Target, an HNH domain-containing protein from the Terrabacteria group: MAKTSKSANRCVYCGSEGPLTVDHVVPISRWREFGVRRMVLDNKSNRVWACLPCNHAKGSMSPQEWFERHPDYRERFLKEAKYLSDTVKRIAGLL

Starting binder, a nanobody (VHH): EVQLLESGGGEVQPGGSLRLSCAASGFTFSEHLLSWYRQAPGKQREWVSTITSNGKTYYAESVKGRFTISRDNAKNTLYLQMSSLRAEDTAVYYCAAYEYIPIGNRYRFIEGNAYWGQGTLVTVKP

Folding the sequences together gives this model.
Amino acid sequence: MAKTSKSANRCVYCGSEGPLTVDHVVPISRWREFGVRRMVLDNKSNRVWACLPCNHAKGSMSPQEWFERHPDYRERFLKEAKYLSDTVKRIAGLL
Amino acid sequence: EVQLLESGGGEVQPGGSLRLSCAASGFTFSEHLLSWYRQAPGKQREWVSTITSNGKTYYAESVKGRFTISRDNAKNTLYLQMSSLRAEDTAVYYCAAYEYIPIGNRYRFIEGNAYWGQGTLVTVKP
């Protein structure tokens, strides 16, 4: 699981203290569309803690779509998510 | 058959109060994480508040201190007590129920298991 340098009790996207849920940064269900094996995505290196509202609003959006809609979430995410694989980072447009 | 039915909406003056209810049936209410959302005309649906199965509560910053979420598991009913209402609170309010797996003090949702009500309109007059 990716962790923040601040509190482990805040959403990686919006910083809310709302109930934290598991979010897969790259949605597992779309593994074929991203050209990777499912096991690459069903992995701790693709999991972050996100509040309930962000997890549901993101749904199965690609990380690019999600961050285009929320540039401020991308900015926080870059600072806070420290355990993602290079594959996940490339798909999310962070490398 | 799962049903969530909101009630208690209406017109109110600024500074006023309303209590919304959400009556639930067709699932194990006490084991679900319950939320209120709202959608103002022309805007995206936004989260308002959540109460967990063990009673822990969370609020959006815009409503913290003014709204109180609660649940009555014996009556299968979720509540939202709203006070100090403002024009910006005008919206259709929806209840939602989520099935989840706890991971310590955090959650993993069971895929495809969010249930939604039809909504109740709250209008705060200018």

The site centres on target residues Glu17 to Val22, a loop running into a strand, with Trp49 and the helix bearing Leu52 nearby. The nanobody's CDR3 loop lies along the strand, CDR2 meets the target loop, and framework residue Trp47 rests on target Pro53. Residues are numbered sequentially along each chain, not by an antibody scheme, and all substitutions are in the binder. Every structure and outcome here is computed rather than measured.

## Candidate 1

Does Asn105→Gly + Tyr107→Arg improve the fit to the target? No, predicted binding is far worse. In CDR3, Tyr107 lies against target Pro19 and forms backbone hydrogen bonds with Leu20 and Val22, while the binder's Asn105 only grazes target Asn9. The candidate cannot be placed reliably, and either the lost ring or glycine's flexibility could be responsible.

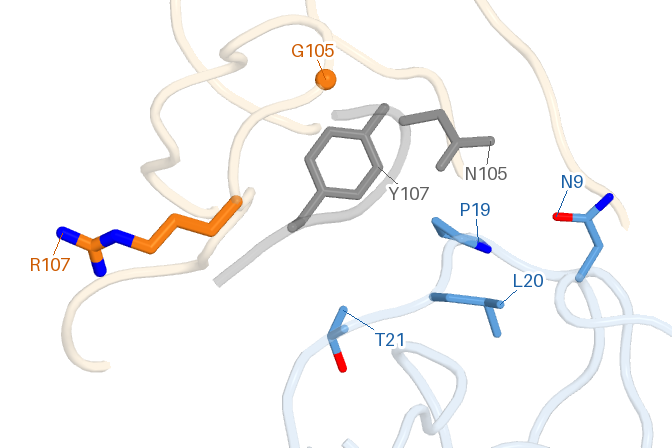
Tyr107→Arg + Asn105→Gly overlaid on the earlier pose, with old side chains gray, new ones orange, and target Asn9, Pro19, Leu20 and Thr21 blue. Each close-up shows one of several predicted models, with close polar atoms joined by dashes; the text follows the consensus of the predictions, so the two can differ.

## Candidate 2

After Leu33→Ile + Tyr107→Ala, does the nanobody bind more or less avidly? Far less avidly, the prediction says. Leu33 in CDR1 has no lasting target contact, whereas alanine at 107 removes the ring that covers target Pro19. That loss is the likelier cause, but no dependable pose emerges to confirm it.

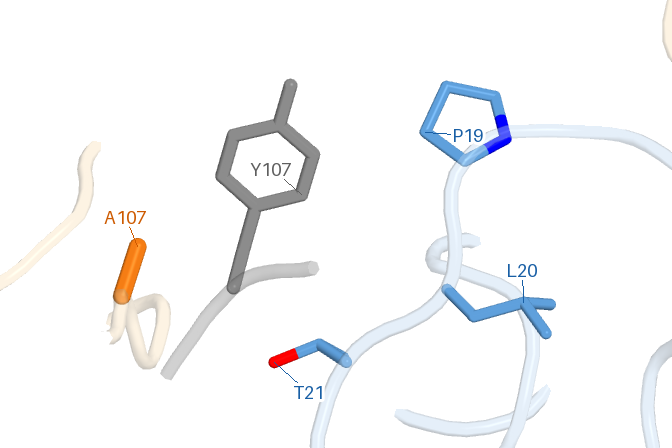
Tyr107→Ala with target Pro19, Leu20 and Thr21.

## Candidate 3

What is the predicted effect of Thr50→Arg + Tyr107→Arg on binding? Strongly negative. Thr50 in CDR2 and Tyr107 both rest on target Pro19, and with arginines in their place the binding arrangement is uncertain. Long, charged side chains are probably poor partners for proline's nonpolar ring.

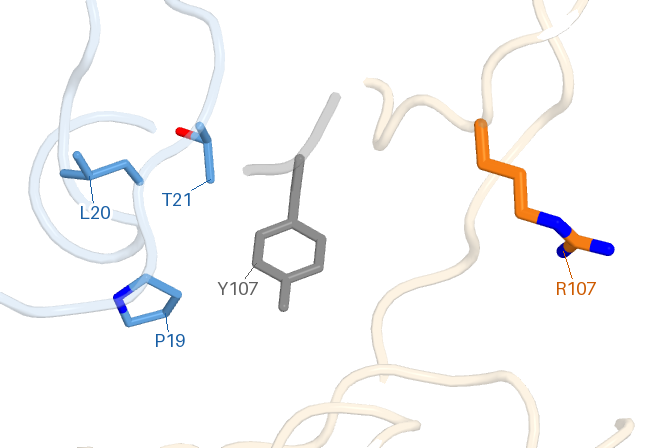
Tyr107→Arg overlaid on the earlier pose, with target Pro19, Leu20 and Thr21.

## Candidate 4

Does Tyr98→Trp + Glu99→Asp help or hurt? It helps predicted binding, and this candidate becomes the current lead. Tyr98 in CDR3 touches target Leu52; tryptophan keeps that contact and also reaches target His56. Neither residue at 99 engages the target steadily, so the broader ring is the plausible explanation, although the two substitutions are not tested apart.

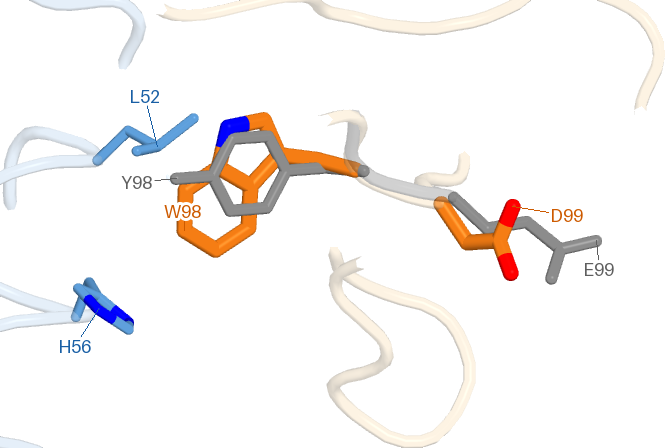
Tyr98→Trp + Glu99→Asp with target Leu52 and His56.

## Candidate 5

Does Phe109→Met improve complementarity at the interface? Yes, predicted binding improves greatly. Phe109 in CDR3 meets target Thr21 and Leu52 in the starting design, but in the Trp98 design it only brushes target Asn55. Methionine regains both contacts, perhaps because its flexible chain fits where a rigid ring no longer does. It joins Trp98 and Asp99 in the current lead.

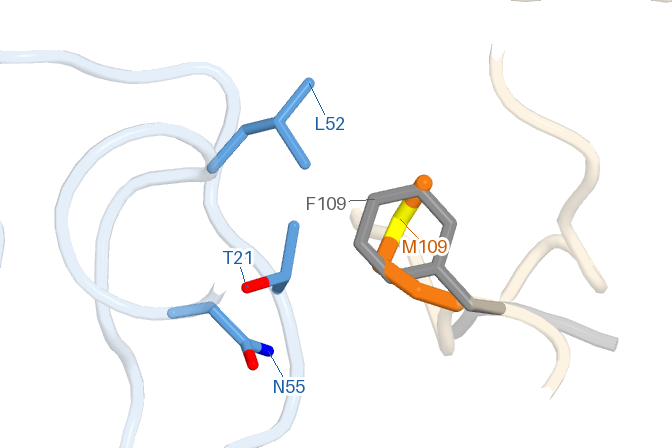
Phe109→Met with target Thr21, Leu52 and Asn55.

## Candidate 6

With Arg106→Ala, is binding more or less avid? Less avid, as modelled. Arg106 in CDR3 hydrogen-bonds to target Asn9 and the backbone of Ala8, and leans on Leu20 and Trp49. Alanine keeps the nonpolar contacts but loses the hydrogen bonds, which probably accounts for the decline.

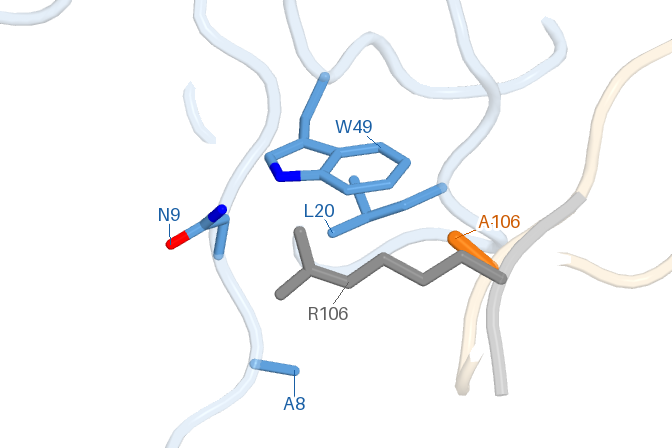
Arg106→Ala with target Ala8, Asn9, Leu20 and Trp49.

## Candidate 7

What is the effect of Trp98→Lys on binding, in brief? Sharply negative, by prediction. The ring spanning target Leu52 and His56 gives way to a narrow, charged chain, and the nanobody finds no convincing position. This face of the target helix seems to prefer a broad, uncharged partner.

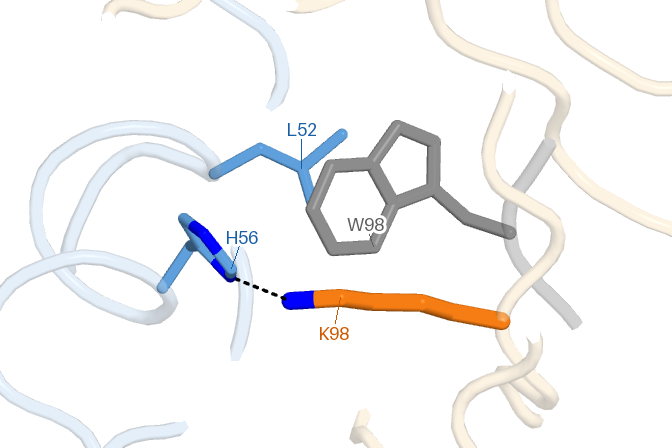
Trp98→Lys with target Leu52 and His56.

## Candidate 8

Does Trp98→Asn + Arg106→Ala help or hurt? It hurts predicted binding badly. Asn98 only skims target Leu52 and no longer covers His56, while Ala106 gives up the hydrogen bonds to target Ala8 and Asn9. The binder's Trp47, Thr50 and Arg108 gain contacts with target Pro19, Leu52 and Val22 respectively, evidently too little to compensate.

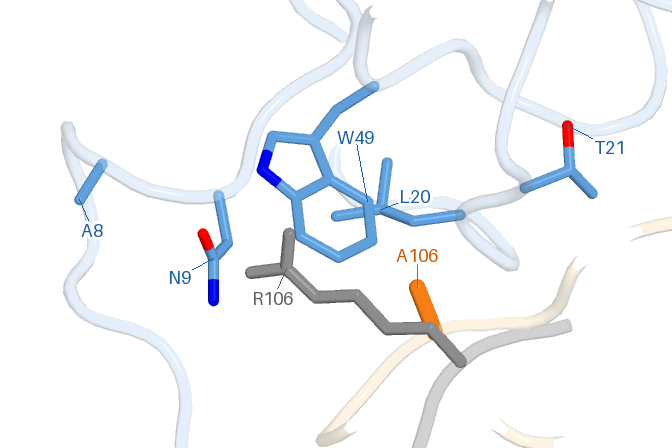
Arg106→Ala with target Ala8, Asn9, Leu20, Thr21 and Trp49.

## Candidate 9

Would you say Thr50→Phe + Trp98→His hurts or helps binding? It is predicted to hurt a great deal. Phenylalanine may crowd target Pro19 where threonine fits, and histidine offers target Leu52 and His56 a smaller ring than tryptophan does. The pose is unresolved, and the blame cannot be divided.

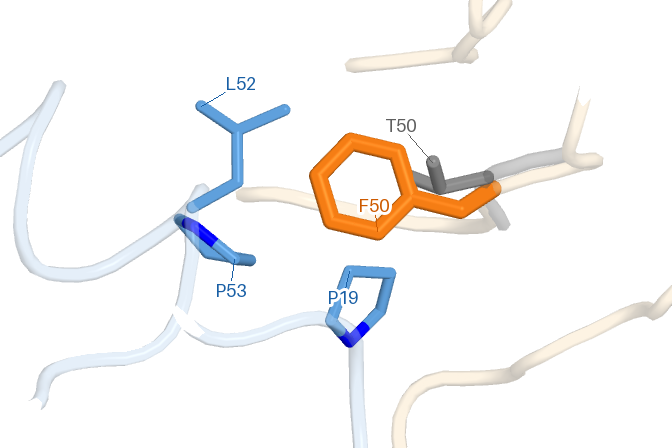
Thr50→Phe with target Pro19, Leu52 and Pro53.

## Candidate 10

Does Trp98→Ser + Arg108→Ile make the surfaces fit better? No, computed binding is much worse. Isoleucine removes a positive CDR3 charge that sits near target Arg47, which might ease repulsion, but serine is too small to cover target Leu52 and His56. There is no trustworthy pose to show what either new residue does.

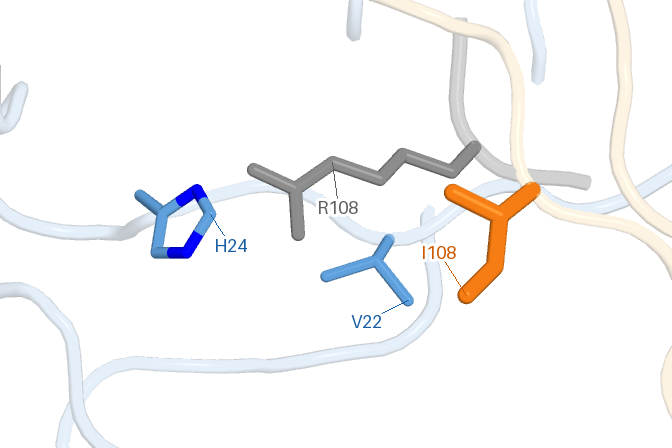
Arg108→Ile with target Val22 and His24.

## Candidate 11

After Arg108→Phe, does the nanobody hold the target more or less tightly? Much less tightly, by prediction. The like charge near target Arg47 disappears, but phenylalanine finds no steady partner. The binder's Met109 also loses target Leu52, which binder Leu33 now touches. Arg108 may help hold CDR3 in shape, though its own contacts do not explain so large a loss.

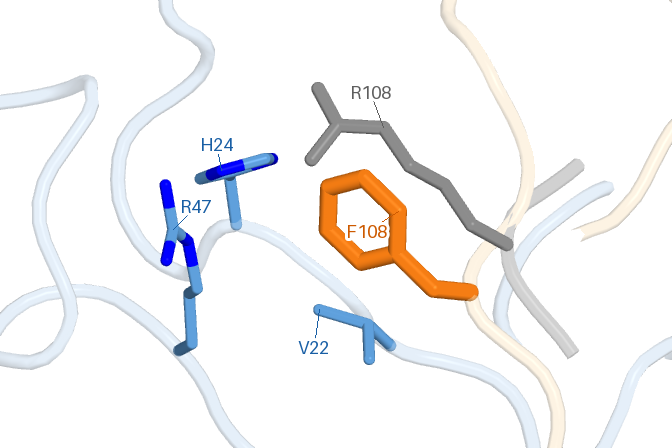
Arg108→Phe with target Val22, His24 and Arg47.

## Candidate 12

What effect does Arg106→Glu have on binding? A very negative one, as computed. Glutamate reverses the charge, and its side chain cannot donate hydrogen bonds as arginine's can near target Ala8 and Asn9. That mismatch may be why the complex has no well-defined arrangement.

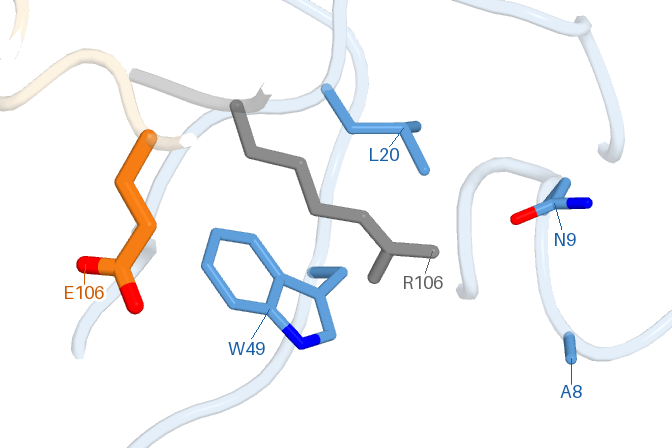
Arg106→Glu overlaid on the earlier pose, with target Ala8, Asn9, Leu20 and Trp49.

## Candidate 13

Does Tyr107→Ile help or hurt? It hurts predicted binding severely. Isoleucine could in principle keep the backbone hydrogen bonds to target Leu20 and Val22, yet the nanobody cannot be positioned with confidence. This lone substitution shows that the side chain matters, probably because a flat ring suits target Pro19 better than a branched chain does.

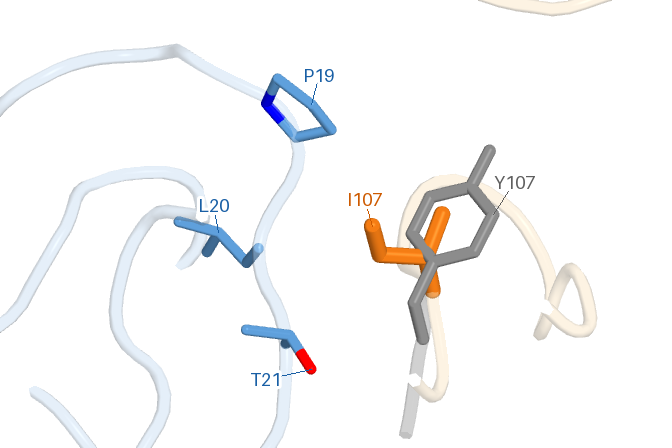
Tyr107→Ile with target Pro19, Leu20 and Thr21.

## Candidate 14

Is Ser35→Met a help or a hindrance? A major hindrance to modelled binding. Ser35 in CDR1 hardly reaches target Leu52, and methionine settles against it, but framework Tyr37 loses its contact with target His56. The added bulk may disturb neighbouring packing by more than the new contact is worth.

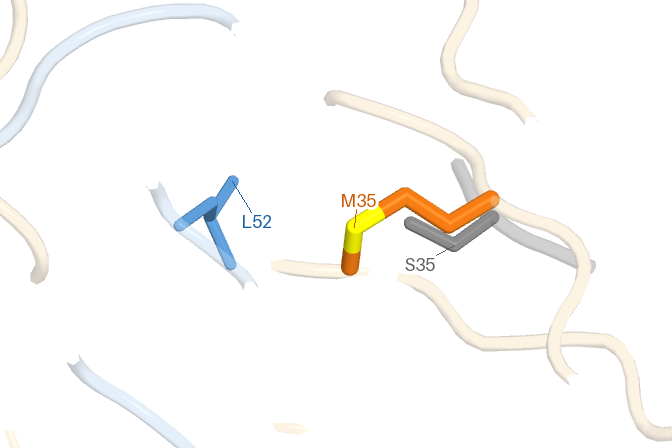
Ser35→Met with target Leu52.

## Candidate 15

Does Trp98→Arg + Arg106→Phe improve complementarity? No, binding is predicted to worsen greatly. A charge replaces the ring on target Leu52 and His56, and a ring replaces the hydrogen-bonding group at target Ala8 and Asn9. No credible pose results, and either mismatch could contribute.

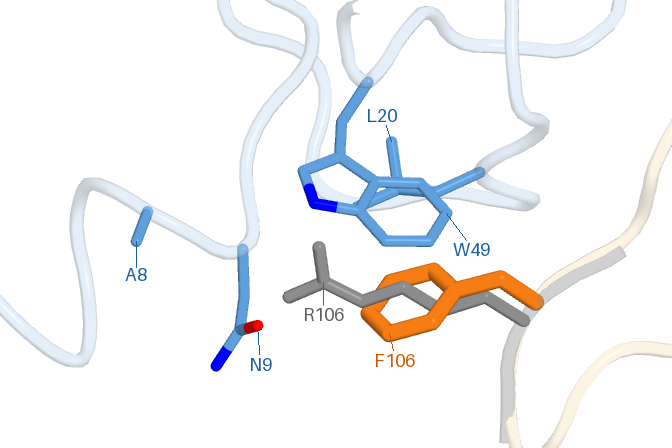
Arg106→Phe with target Ala8, Asn9, Leu20 and Trp49.

## Candidate 16

After Arg106→Thr, is binding stronger or weaker? It is expected to be far weaker. Threonine is polar, but probably too short to lie across target Leu20 and Trp49 and still reach Ala8 and Asn9. With its placement uncertain, the contacts do not explain why it fares worse than alanine.

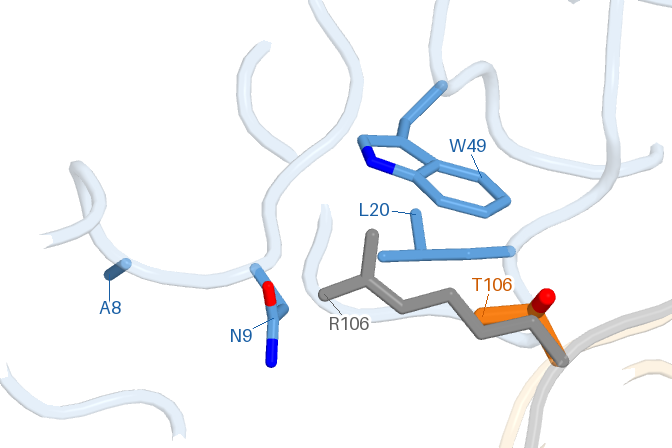
Arg106→Thr with target Ala8, Asn9, Leu20 and Trp49.

## Candidate 17

What is the effect of Tyr58→Phe + Arg106→Ser? Heavily negative for predicted binding. Tyr58 in CDR2, which lies over target Glu17, Gly18 and Pro19, loses its hydroxyl, while serine lacks arginine's reach toward target Ala8 and Asn9. The pose is indeterminate. Other results at 106 make serine a suspect without clearing phenylalanine.

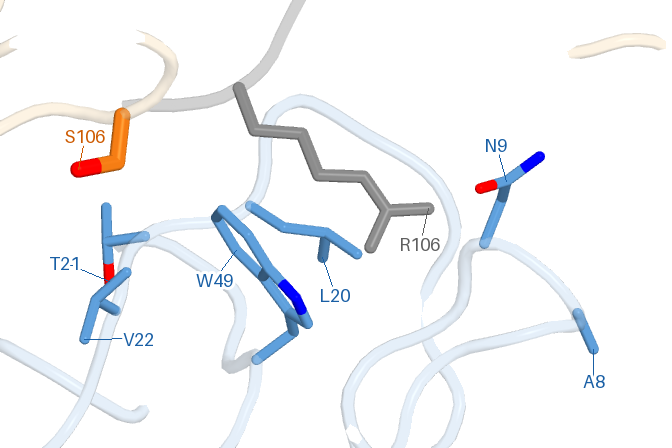
Arg106→Ser with target Ala8, Asn9, Leu20, Thr21, Val22 and Trp49.

## Candidate 18

Does Trp98→Asn on its own help or hurt? It hurts predicted binding, though less than when paired with Arg106→Ala. Asn98 and binder Tyr37 both hydrogen-bond to target His56, and the binder's Trp47 and Arg108 pick up target Pro19 and Val22 respectively. These gains may soften the loss, but apparently cannot replace tryptophan's packing across target Leu52 and His56.

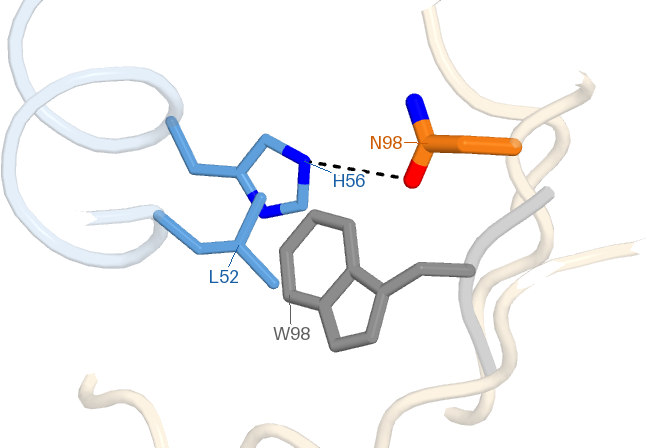
Trp98→Asn with target Leu52 and His56.

## Candidate 19

Would you expect Tyr58→Phe + Tyr107→Val to hurt or help? It hurts computed binding greatly. The pose shifts, and Phe58 has no stable hold on the target. Val107 keeps backbone bonding to target Leu20 but trades Pro19 and Val22 for Thr21 and Leu52. The binder's Tyr37 slides from target His56 to Pro53, its Trp47 moves from target Pro53 to Glu17 and Gly18, and its Met109 loses target Thr21. One or both tyrosines probably keep the nanobody aligned.

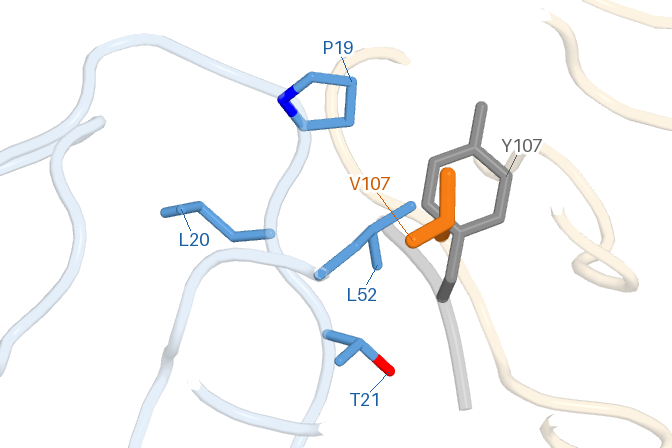
Tyr107→Val with target Pro19, Leu20, Thr21 and Leu52.

## What the target wants

The best design is candidate 5, carrying Tyr98→Trp + Glu99→Asp + Phe109→Met: EVQLLESGGGEVQPGGSLRLSCAASGFTFSEHLLSWYRQAPGKQREWVSTITSNGKTYYAESVKGRFTISRDNAKNTLYLQMSSLRAEDTAVYYCAAWDYIPIGNRYRMIEGNAYWGQGTLVTVKP

It is predicted to bind far better than the starting design, and its modelled interface is moderately confident.

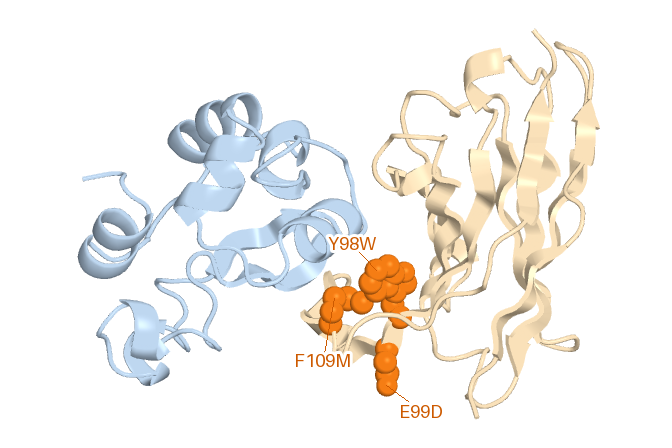
The whole final complex, with the target pale blue, the binder pale orange, and side chains that differ from the start as orange spheres.

The predictions favor an interface carried mainly by CDR3. Position 98 does best with tryptophan, a broad ring across target Leu52 and His56, and alongside it position 109 does better with flexible methionine than with phenylalanine against target Thr21 and Leu52. Position 106 calls for arginine, long enough to lie on target Leu20 and Trp49 while hydrogen-bonding to Ala8 and Asn9. Position 107 calls for tyrosine, with its ring on target Pro19 and its backbone paired to the target strand.

Around this core, the binder's Thr50 and Tyr58 cover the target loop at Pro19, though neither is tested alone. In the framework, Trp47 meets target Pro53, while Tyr37 and Trp116 meet target His56.

The predictions argue against small or charged residues at 98, shorter or acidic ones at 106, giving up the ring at 107, and methionine's bulk at 35. They also favor keeping Arg108 despite the like charge nearby. On this target, removing an apparent repulsion or adding a contact can cost more than it gains when established packing is lost along the way.